The surface this binder covers is formed by several helical stretches and their neighboring loops, with small and hydrophobic side chains lying among a few charged ones. It belongs to an anti-anti-sigma factor from Actinomadura, and the binder is a helical miniprotein of 66 residues. Nothing here has been measured: the structures and all effects on binding are computed predictions.

The target sequence: MQHAWDQPPAIVRVAGDFDVYTAPGVRQELLAAMGWQGEKGPRHVIVDLDDADHVDAPGLGVLMGAHYRLLERGGGVLLVSTHERHRRLHRLTGIAEPVPPVTKGIPLYDSVEQALTAARQDRPT

The starting binder: SDYSDEDYKEVFEDIILFLKFLAKSGNESVRKIVDKFEEIIKKGTGKFEDKKELMSDLLELFLDED

Structure prediction before any mutation:
Amino acid sequence: MQHAWDQPPAIVRVAGDFDVYTAPGVRQELLAAMGWQGEKGPRHVIVDLDDADHVDAPGLGVLMGAHYRLLERGGGVLLVSTHERHRRLHRLTGIAEPVPPVTKGIPLYDSVEQALTAARQDRPT
Amino acid sequence: SDYSDEDYKEVFEDIILFLKFLAKSGNESVRKIVDKFEEIIKKGTGKFEDKKELMSDLLELFLDED
């Protein structure tokens, strides 16, 4: 049974560079997708990087900030990309692994469909 | 078009949070980057080009660490 607070994940697509020049805009998109103004929003946000090019430290910072906010709802950020440069970045930064006080890492999936499936399985008990 | 200094301040605060997460791994290079970044932010110079150069250097360090 689906509850009103158990909304489907929001999906935010990043196209082009995700860097110091674009980070404030992407941050605003993430906050809007989370429904922060209404206090009732999705527990998960899928960030689709498949059309993104370069992702640098500002981009990663924005992702981690959104992730921390969603952890308060029992959810988190889920990443999507098929590109090796994003997989390498994900491995090297170690964001897949929880490090206290961060209770969940940020996973990376090959498709939005896989991320949606994972988010639906991550339900509160 | 262009974002304000306050918009960038919010982004930089998120970056510091991420870098502190990485610094818990014990990586001294990351810790030094966090200290350098915090010092630049505290200066409040407002120069976008200084912050841009630092951001580019941070990413290269992550990719070149191994």
């Amino acid at each position: 049974m689906q509850h009103a607070w158990d909304q489907p994940p929001a999906i935010v697509r990043v196209a082009g560079d995700f860097d110091v020049y674009t980070a404030p805009g992407v941050r605003q998109e993430l906050l809007a997708a989370m429904g922060w103004q209404g206090e009732k929003g999705p527990r998960h946000v899928i960030v689709d990087l498949d059309d993104a090019d370069h992702v640098d430290a500002p981009g990663l910072g924005v992702l981690m900030g959104a992730h921390y906010r969603l952890l308060e709802r029992g959810g988190g950020v889920l990443l999507v990309s098929t590109h090796e440069r994003h997989r390498r970045l994900h491995r090297l930064t170690g964001i897949a692994e929880p490090v206290p006080p961060v209770t969940k890492g940020i996973p990376l999936y090959d498709s939005v469909e896989q991320a949606l499936t994972a988010a639906r399985q991550d339900r509160p008990t | 078009s262009d974002y304000s200094d306050e918009d960038y301040k919010e982004v930089f605060e998120d970056i510091i949070l991420f870098l502190k997460f990485l610094a818990k791994s014990g990586n001294e290079s990351v810790r030094k980057i966090v200290d350098k970044f915090e010092e630049i932010i505290k200066k409040g110079t407002g120069k976008f080009e200084d912050k841009k150069e630092l951001m580019s250097d941070l990413l290269e360090l992550f990719l070149d660490e191994d």

Each trial makes one or more swaps in the working design, the best binder up to that point. Swaps always refer to binder residues.

Trial 1, L17F, is predicted to be harmless, scoring about level with the start. It puts an aromatic ring in place of a leucine on the binder's first helix. Neither version can be placed reliably on the target, so there are no contacts to compare, and Leu17 stays.

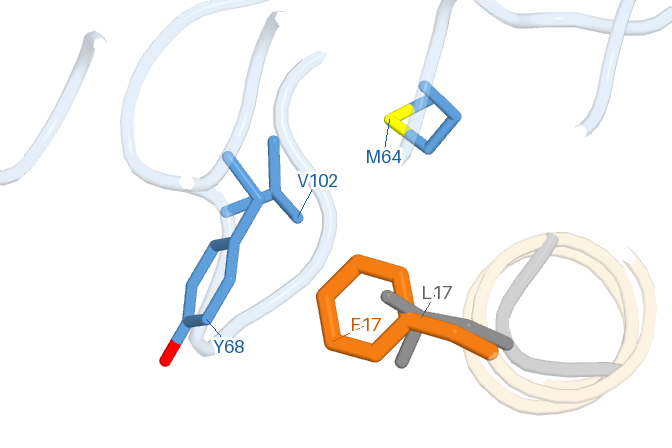
L17F beside target Met64, Tyr68 and Val102, with the old side chain in gray, the new one in orange and the target's residues in blue. Each close-up shows one of several predicted models, with close polar atoms joined by dashes; the discussion ignores those that don't recur across predictions.

In trial 2, F21K+M55K scores below the working design. Two hydrophobic side chains, on the binder's first and third helices, become positively charged lysines. Losing nonpolar surface may be the cost, but the binding geometry is uncertain before and after, and the swaps cannot be judged separately. Both are dropped.

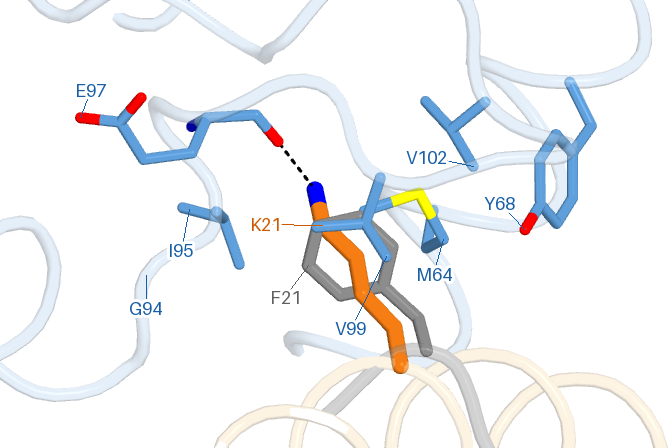
F21K with target residues including Met64, Tyr68, Ile95 and Val99.

Trial 3, Y8K, leaves the score essentially unchanged. Exchanging a first-helix tyrosine for lysine gives another binder with no settled position, which says little about what the ring might do in a formed interface. Tyr8 is retained.

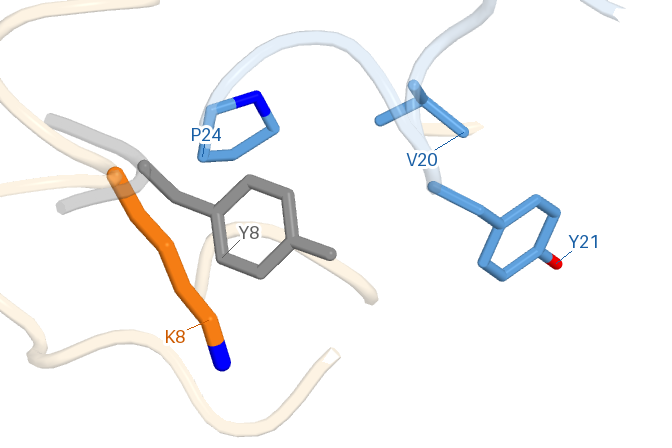
Y8K near target Val20, Tyr21 and Pro24.

Trial 4, I33F, is predicted to be helpful and is carried forward. The binder now takes a well-defined position on the target, although the new phenylalanine, on its second helix, makes no consistent contact there. Direct contacts do not explain the gain; the larger side chain may act through the binder's own packing.

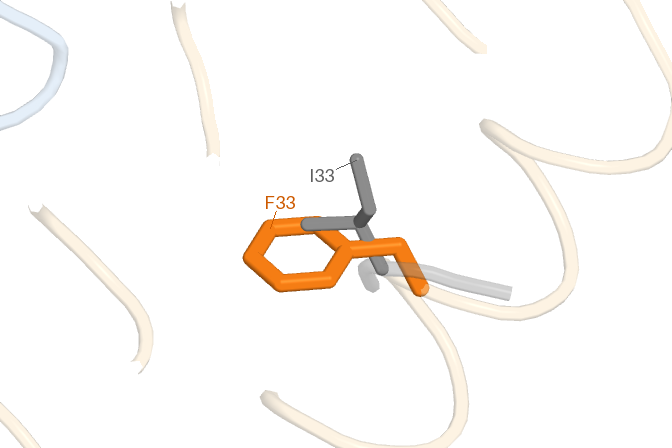
I33F, with no target residue close enough to be drawn.

In trial 5, D14Y+F21L+L59K scores far below the working design and is discarded. Binder Asp14 had formed salt bridges with target Arg27 and Arg69, Phe21 had covered target Met64, Gly94, Ile95 and Val99, and Leu59, on the fourth helix, had rested against target Asp56. With a charge, a ring and a leucine all replaced, the complex is no longer reliably modelled. Any of the swaps could contribute.

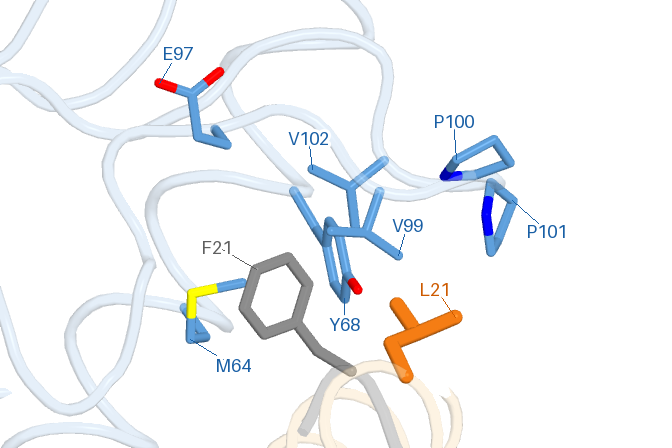
F21L among target residues including Met64, Tyr68, Val99 and Val102.

Trial 6, Y8R+D14E+L59K, is predicted to be very harmful. Binder Tyr8 had lain against target Val20 and Pro24, hydrogen bonding to the Val20 backbone. Arginine removes that ring, glutamate lengthens the acid facing the target's arginines, and lysine again replaces Leu59. The binder's placement becomes uncertain, so keeping a negative charge at position 14 is not enough in this combination. None of the swaps is kept.

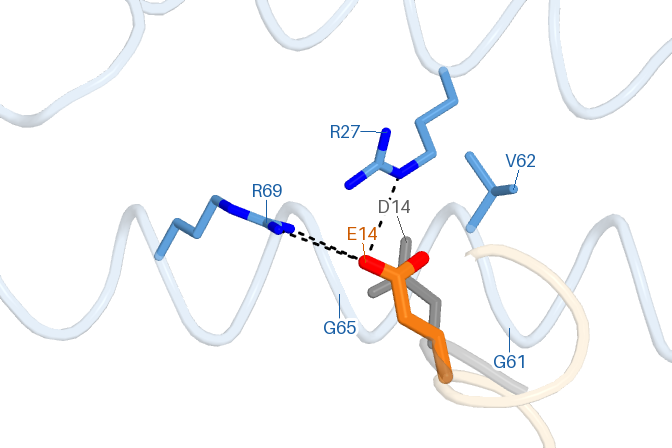
D14E with target Arg27, Gly61, Val62, Gly65 and Arg69.

The pair in trial 7, I15K+L17M, scores below the working design and is set aside. On the first helix, Ile15 had touched target Pro58, and Leu17 target Tyr68. The variant has no dependable binding geometry. A charge beside the nonpolar proline is a plausible liability, though the more flexible methionine may also matter.

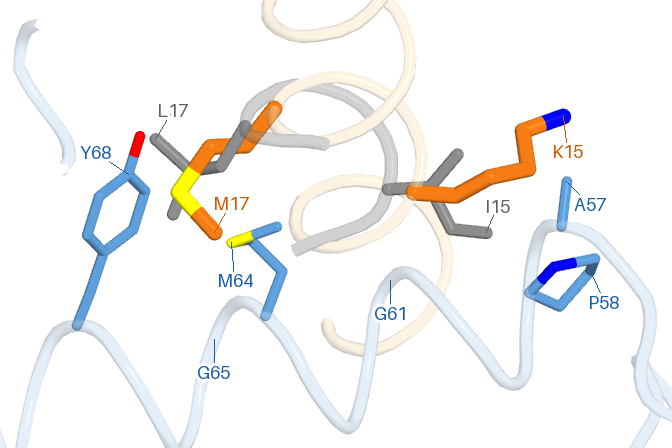
I15K+L17M alongside target residues including Pro58, Gly61, Met64 and Tyr68.

Trial 8, D14Y+L58F, scores far below the working design. Besides pairing with the arginines, binder Asp14 had sat close against target Gly61 and Gly65, while Leu58 on the fourth helix had only grazed target Ala57. The variant loses its defined position, perhaps because the salt bridges are gone or because the rings are too bulky. Both original residues stay.

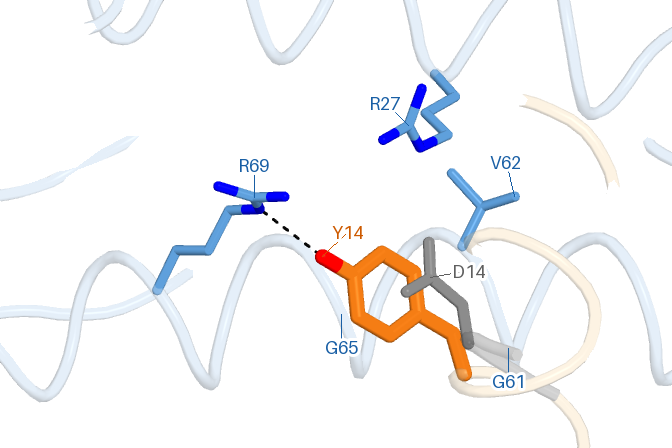
D14Y facing target Arg27, Gly61, Val62, Gly65 and Arg69.

In trial 9, F18Y is predicted to be harmful. Binder Phe18, on the first helix, nestles among target Leu60, Gly61, Met64 and Thr93. Tyrosine adds only a hydroxyl, yet the binder can no longer be placed with confidence. This suggests a snug, largely nonpolar site that accommodates a polar tip poorly, and Phe18 remains.

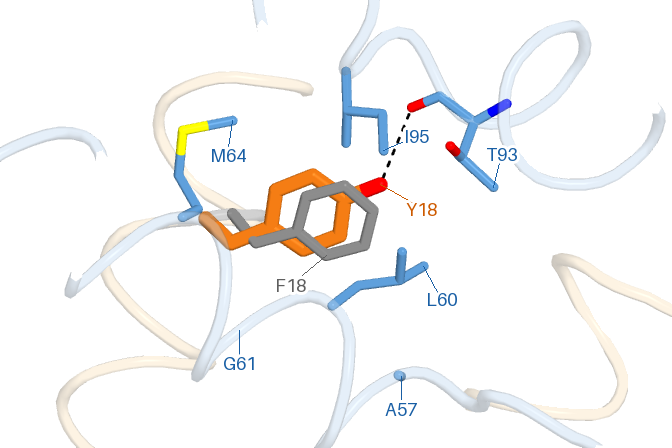
F18Y amid target Ala57, Leu60, Gly61, Met64, Thr93 and Ile95.

Trial 10, I15S, scores far above the working design and replaces it. Isoleucine had pressed on target Pro58, whereas serine just brushes Ala57, Pro58 and Gly61. Elsewhere, binder Val11, Phe12 and Leu17 gain contacts with target Pro58, Val20 and Pro101, respectively. Binder Tyr8 loses its hydrogen bond, Phe18 its contact with target Met64, and Lys52 its contact with target Tyr21. A smaller side chain probably lets the first helix settle more comfortably against the target.

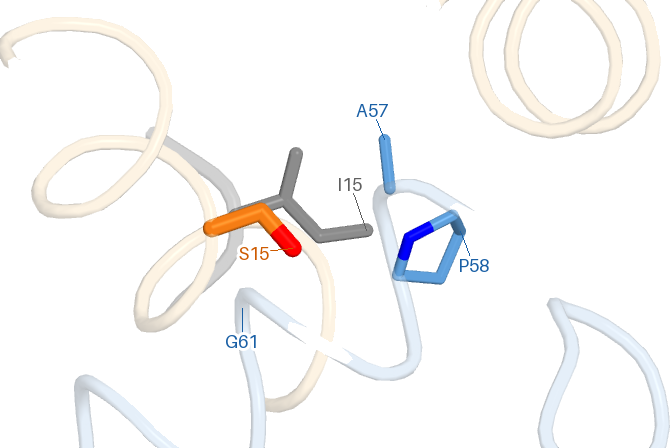
I15S opposite target Ala57, Pro58 and Gly61.

In trial 11, E10F+I40G+F48L is predicted to be very helpful, and all three swaps are adopted. Binder Glu10 had made a salt bridge with target Arg27; phenylalanine gives that up but still lies against the arginine, a partner that often suits aromatic rings. Positions 40 and 48, on the second and third helices, have no persistent target contact before or after, and binder Leu17 loses touch with target Met64. The gain could come from the new ring, from changes within the binder, or from both.

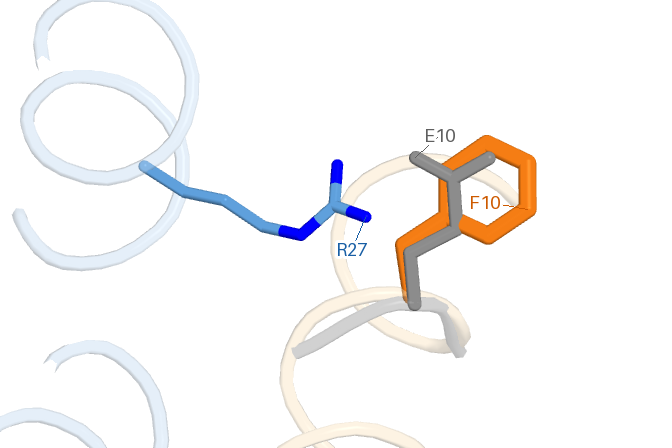
E10F next to target Arg27.

Trial 12, D14T, scores far below the working design and is rejected. Aspartate had bridged target Arg27 and Arg69 while touching Gly65; with threonine, no reliable complex emerges. This swap isolates position 14. Threonine is similar in size but neutral and branched, so the lost charge pairing is the likeliest cause, with shape possibly adding to it.

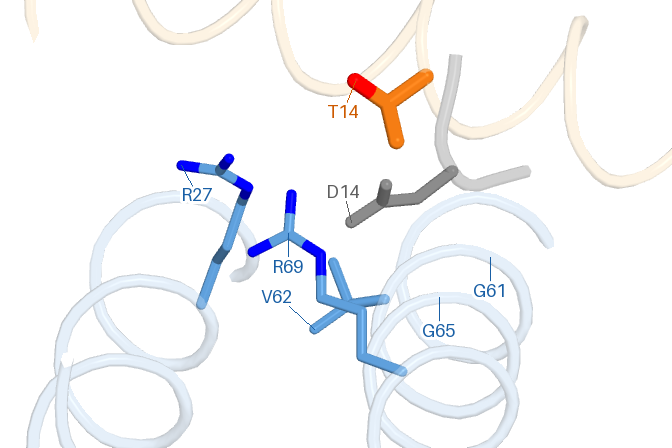
D14T near target Arg27, Gly61, Val62, Gly65 and Arg69.

The swap in trial 13, L58M, is predicted to be harmful. Methionine keeps leucine's contact with target Ala57 and adds a backbone hydrogen bond to Asp56. Across the interface, binder Asp14 shifts from target Gly65 to Gly61 and Val62, Leu17 trades target Pro101 for Met64, and Val11 leaves target Pro58. These mixed changes do not clearly explain the decline. Leu58 stays.

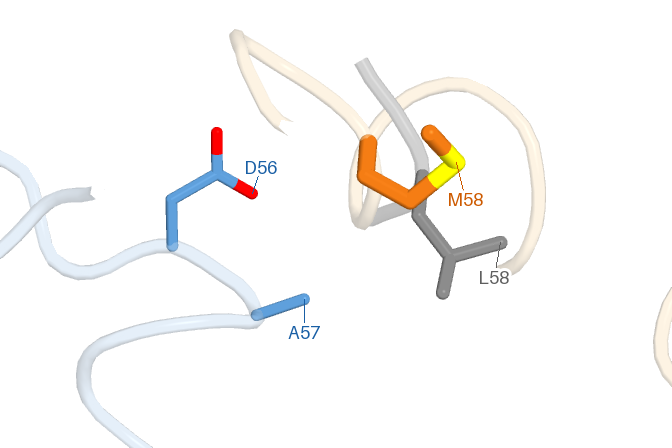
L58M beside target Asp56 and Ala57.

In trial 14, S15G scores far below the working design, which keeps its serine. Of the light contacts with target Ala57, Pro58 and Gly61, only the last survives. Binder Ser56 gains a hydrogen bond to target Asp56, but Leu17 and Lys20 part from target Pro101, and Phe62 from target Thr93. Smaller is therefore not always better here: glycine may loosen the helix or leave too little side chain to seat it.

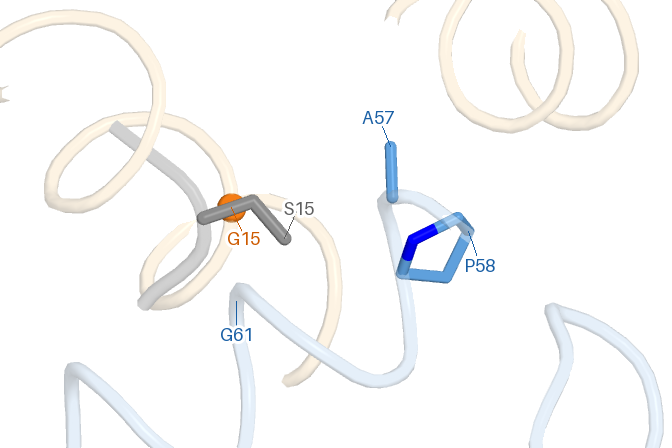
S15G opposite target Ala57, Pro58 and Gly61.

Trial 15, K20Y+F62S, is predicted to be very harmful and is not kept. Binder Lys20 had touched target Pro101, and Phe62 on the fourth helix had covered target Leu92 and Thr93. The variant has no trustworthy placement. Serine could hardly replace the ring's nonpolar contact, but the tyrosine at position 20 may share the blame.

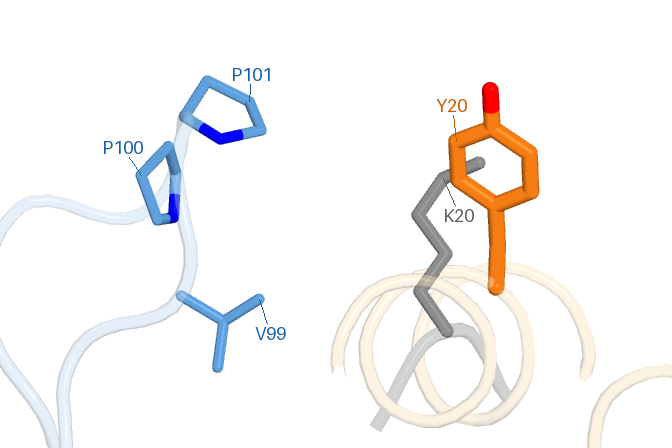
K20Y by target Val99, Pro100 and Pro101.

With M55N+L59K, trial 16 scores far below the working design. Binder Met55 had lain on target Ala57 and Pro58, and Leu59 on target Asp56, Ala57 and Leu60. Polar replacements leave the binding geometry unresolved, even though lysine could in principle pair with that aspartate. The patch seems to prefer nonpolar cover, and both swaps are dropped without either being singled out.

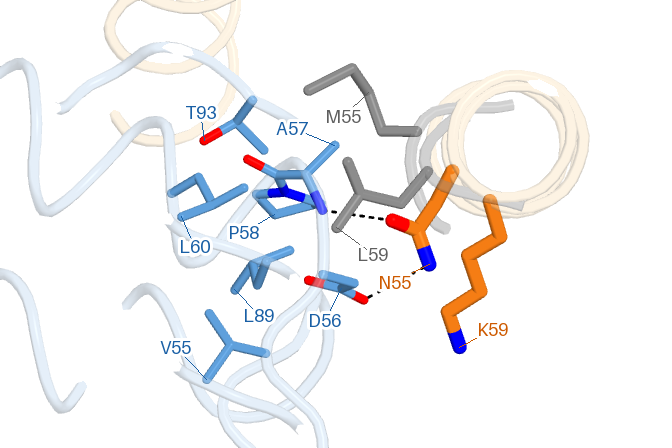
M55N+L59K with target residues including Asp56, Ala57, Pro58 and Leu60.

Trial 17, D7E+F21N, scores above the working design, and both swaps are carried forward. Binder Asp7 had only skimmed target Pro24 and Gln28; the longer glutamate reaches Gln28 with a hydrogen bond. Phe21 had spread over target Met64, Gly94, Ile95, Val99 and Val102, whereas asparagine touches only Met64. Binder Asp14 moves from target Gly65 to Gly61 and Val62, Leu17 regains target Met64, and Val11 and Phe12 lose target Pro58 and Val20, respectively. The new hydrogen bond may outweigh the lost packing, or the smaller residue may help the helix settle.

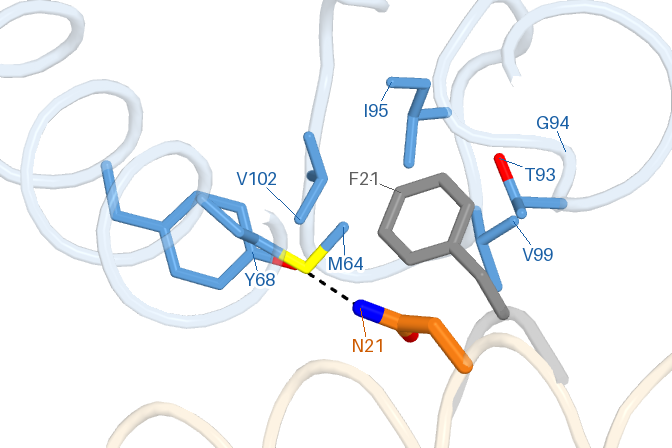
F21N among target residues including Met64, Gly94, Ile95, Val99 and Val102.

Trial 18 applies F18Y to this working design and is predicted to be very harmful. The ring still meets target Ala57, Leu60, Gly61, Met64 and Ile95, while packing against Thr93 gives way to a hydrogen bond with its backbone. Binder Leu19 gains target Ala57, but Leu17 and Asn21 lose target Met64, and Leu59 loses target Leu89. Accommodating the hydroxyl appears to disturb the surrounding fit by more than the bond repays, so Phe18 stays.

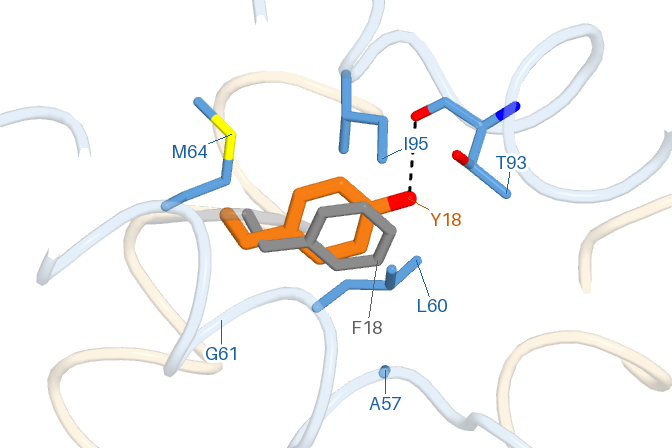
F18Y with target Ala57, Leu60, Gly61, Met64, Thr93 and Ile95.

The best design overall is that of trial 17, which carries D7E+E10F+I15S+F21N+I33F+I40G+F48L. It scores far above the start, and its interface is predicted with confidence.

Its sequence: SDYSDEEYKFVFEDSILFLKNLAKSGNESVRKFVDKFEEGIKKGTGKLEDKKELMSDLLELFLDED

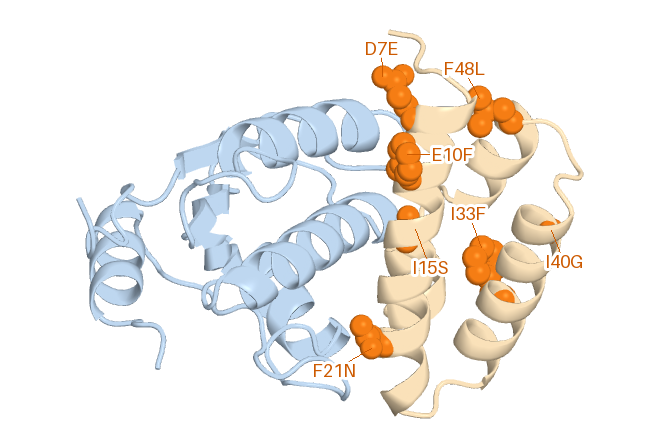
The whole final complex, with the target in pale blue, the binder in pale orange and the side chains that differ from the start as orange spheres.

Against this target, the predictions favor a binder whose first helix carries most of the interface, with the clearest preferences at positions 14, 15 and 18. Position 14 calls for aspartate, paired with target Arg27 and, in earlier designs, Arg69 as well. Position 15 suits a small residue, with serine scoring far above both isoleucine and glycine. Position 18 calls for phenylalanine in the nonpolar site around target Leu60, Met64 and Ile95. Binder Tyr8 and Val11 extend the packing around target Pro24. Glu7, Phe10 and Asn21 belong to favored combinations, though none is tested alone.

Beside that helix, the predictions favor keeping hydrophobic binder residues at 55, 58 and 59 over the target stretch from Asp56 to Leu60, with leucine preferred to methionine at 58. Away from the interface, they favor phenylalanine at binder position 33. The swaps to avoid are threonine at 14, glycine at 15 and tyrosine at 18, along with combinations that put polar residues at 55, 59 or 62. An added hydrogen bond is no assurance of better predicted binding here, and is best judged together with the packing that changes around it.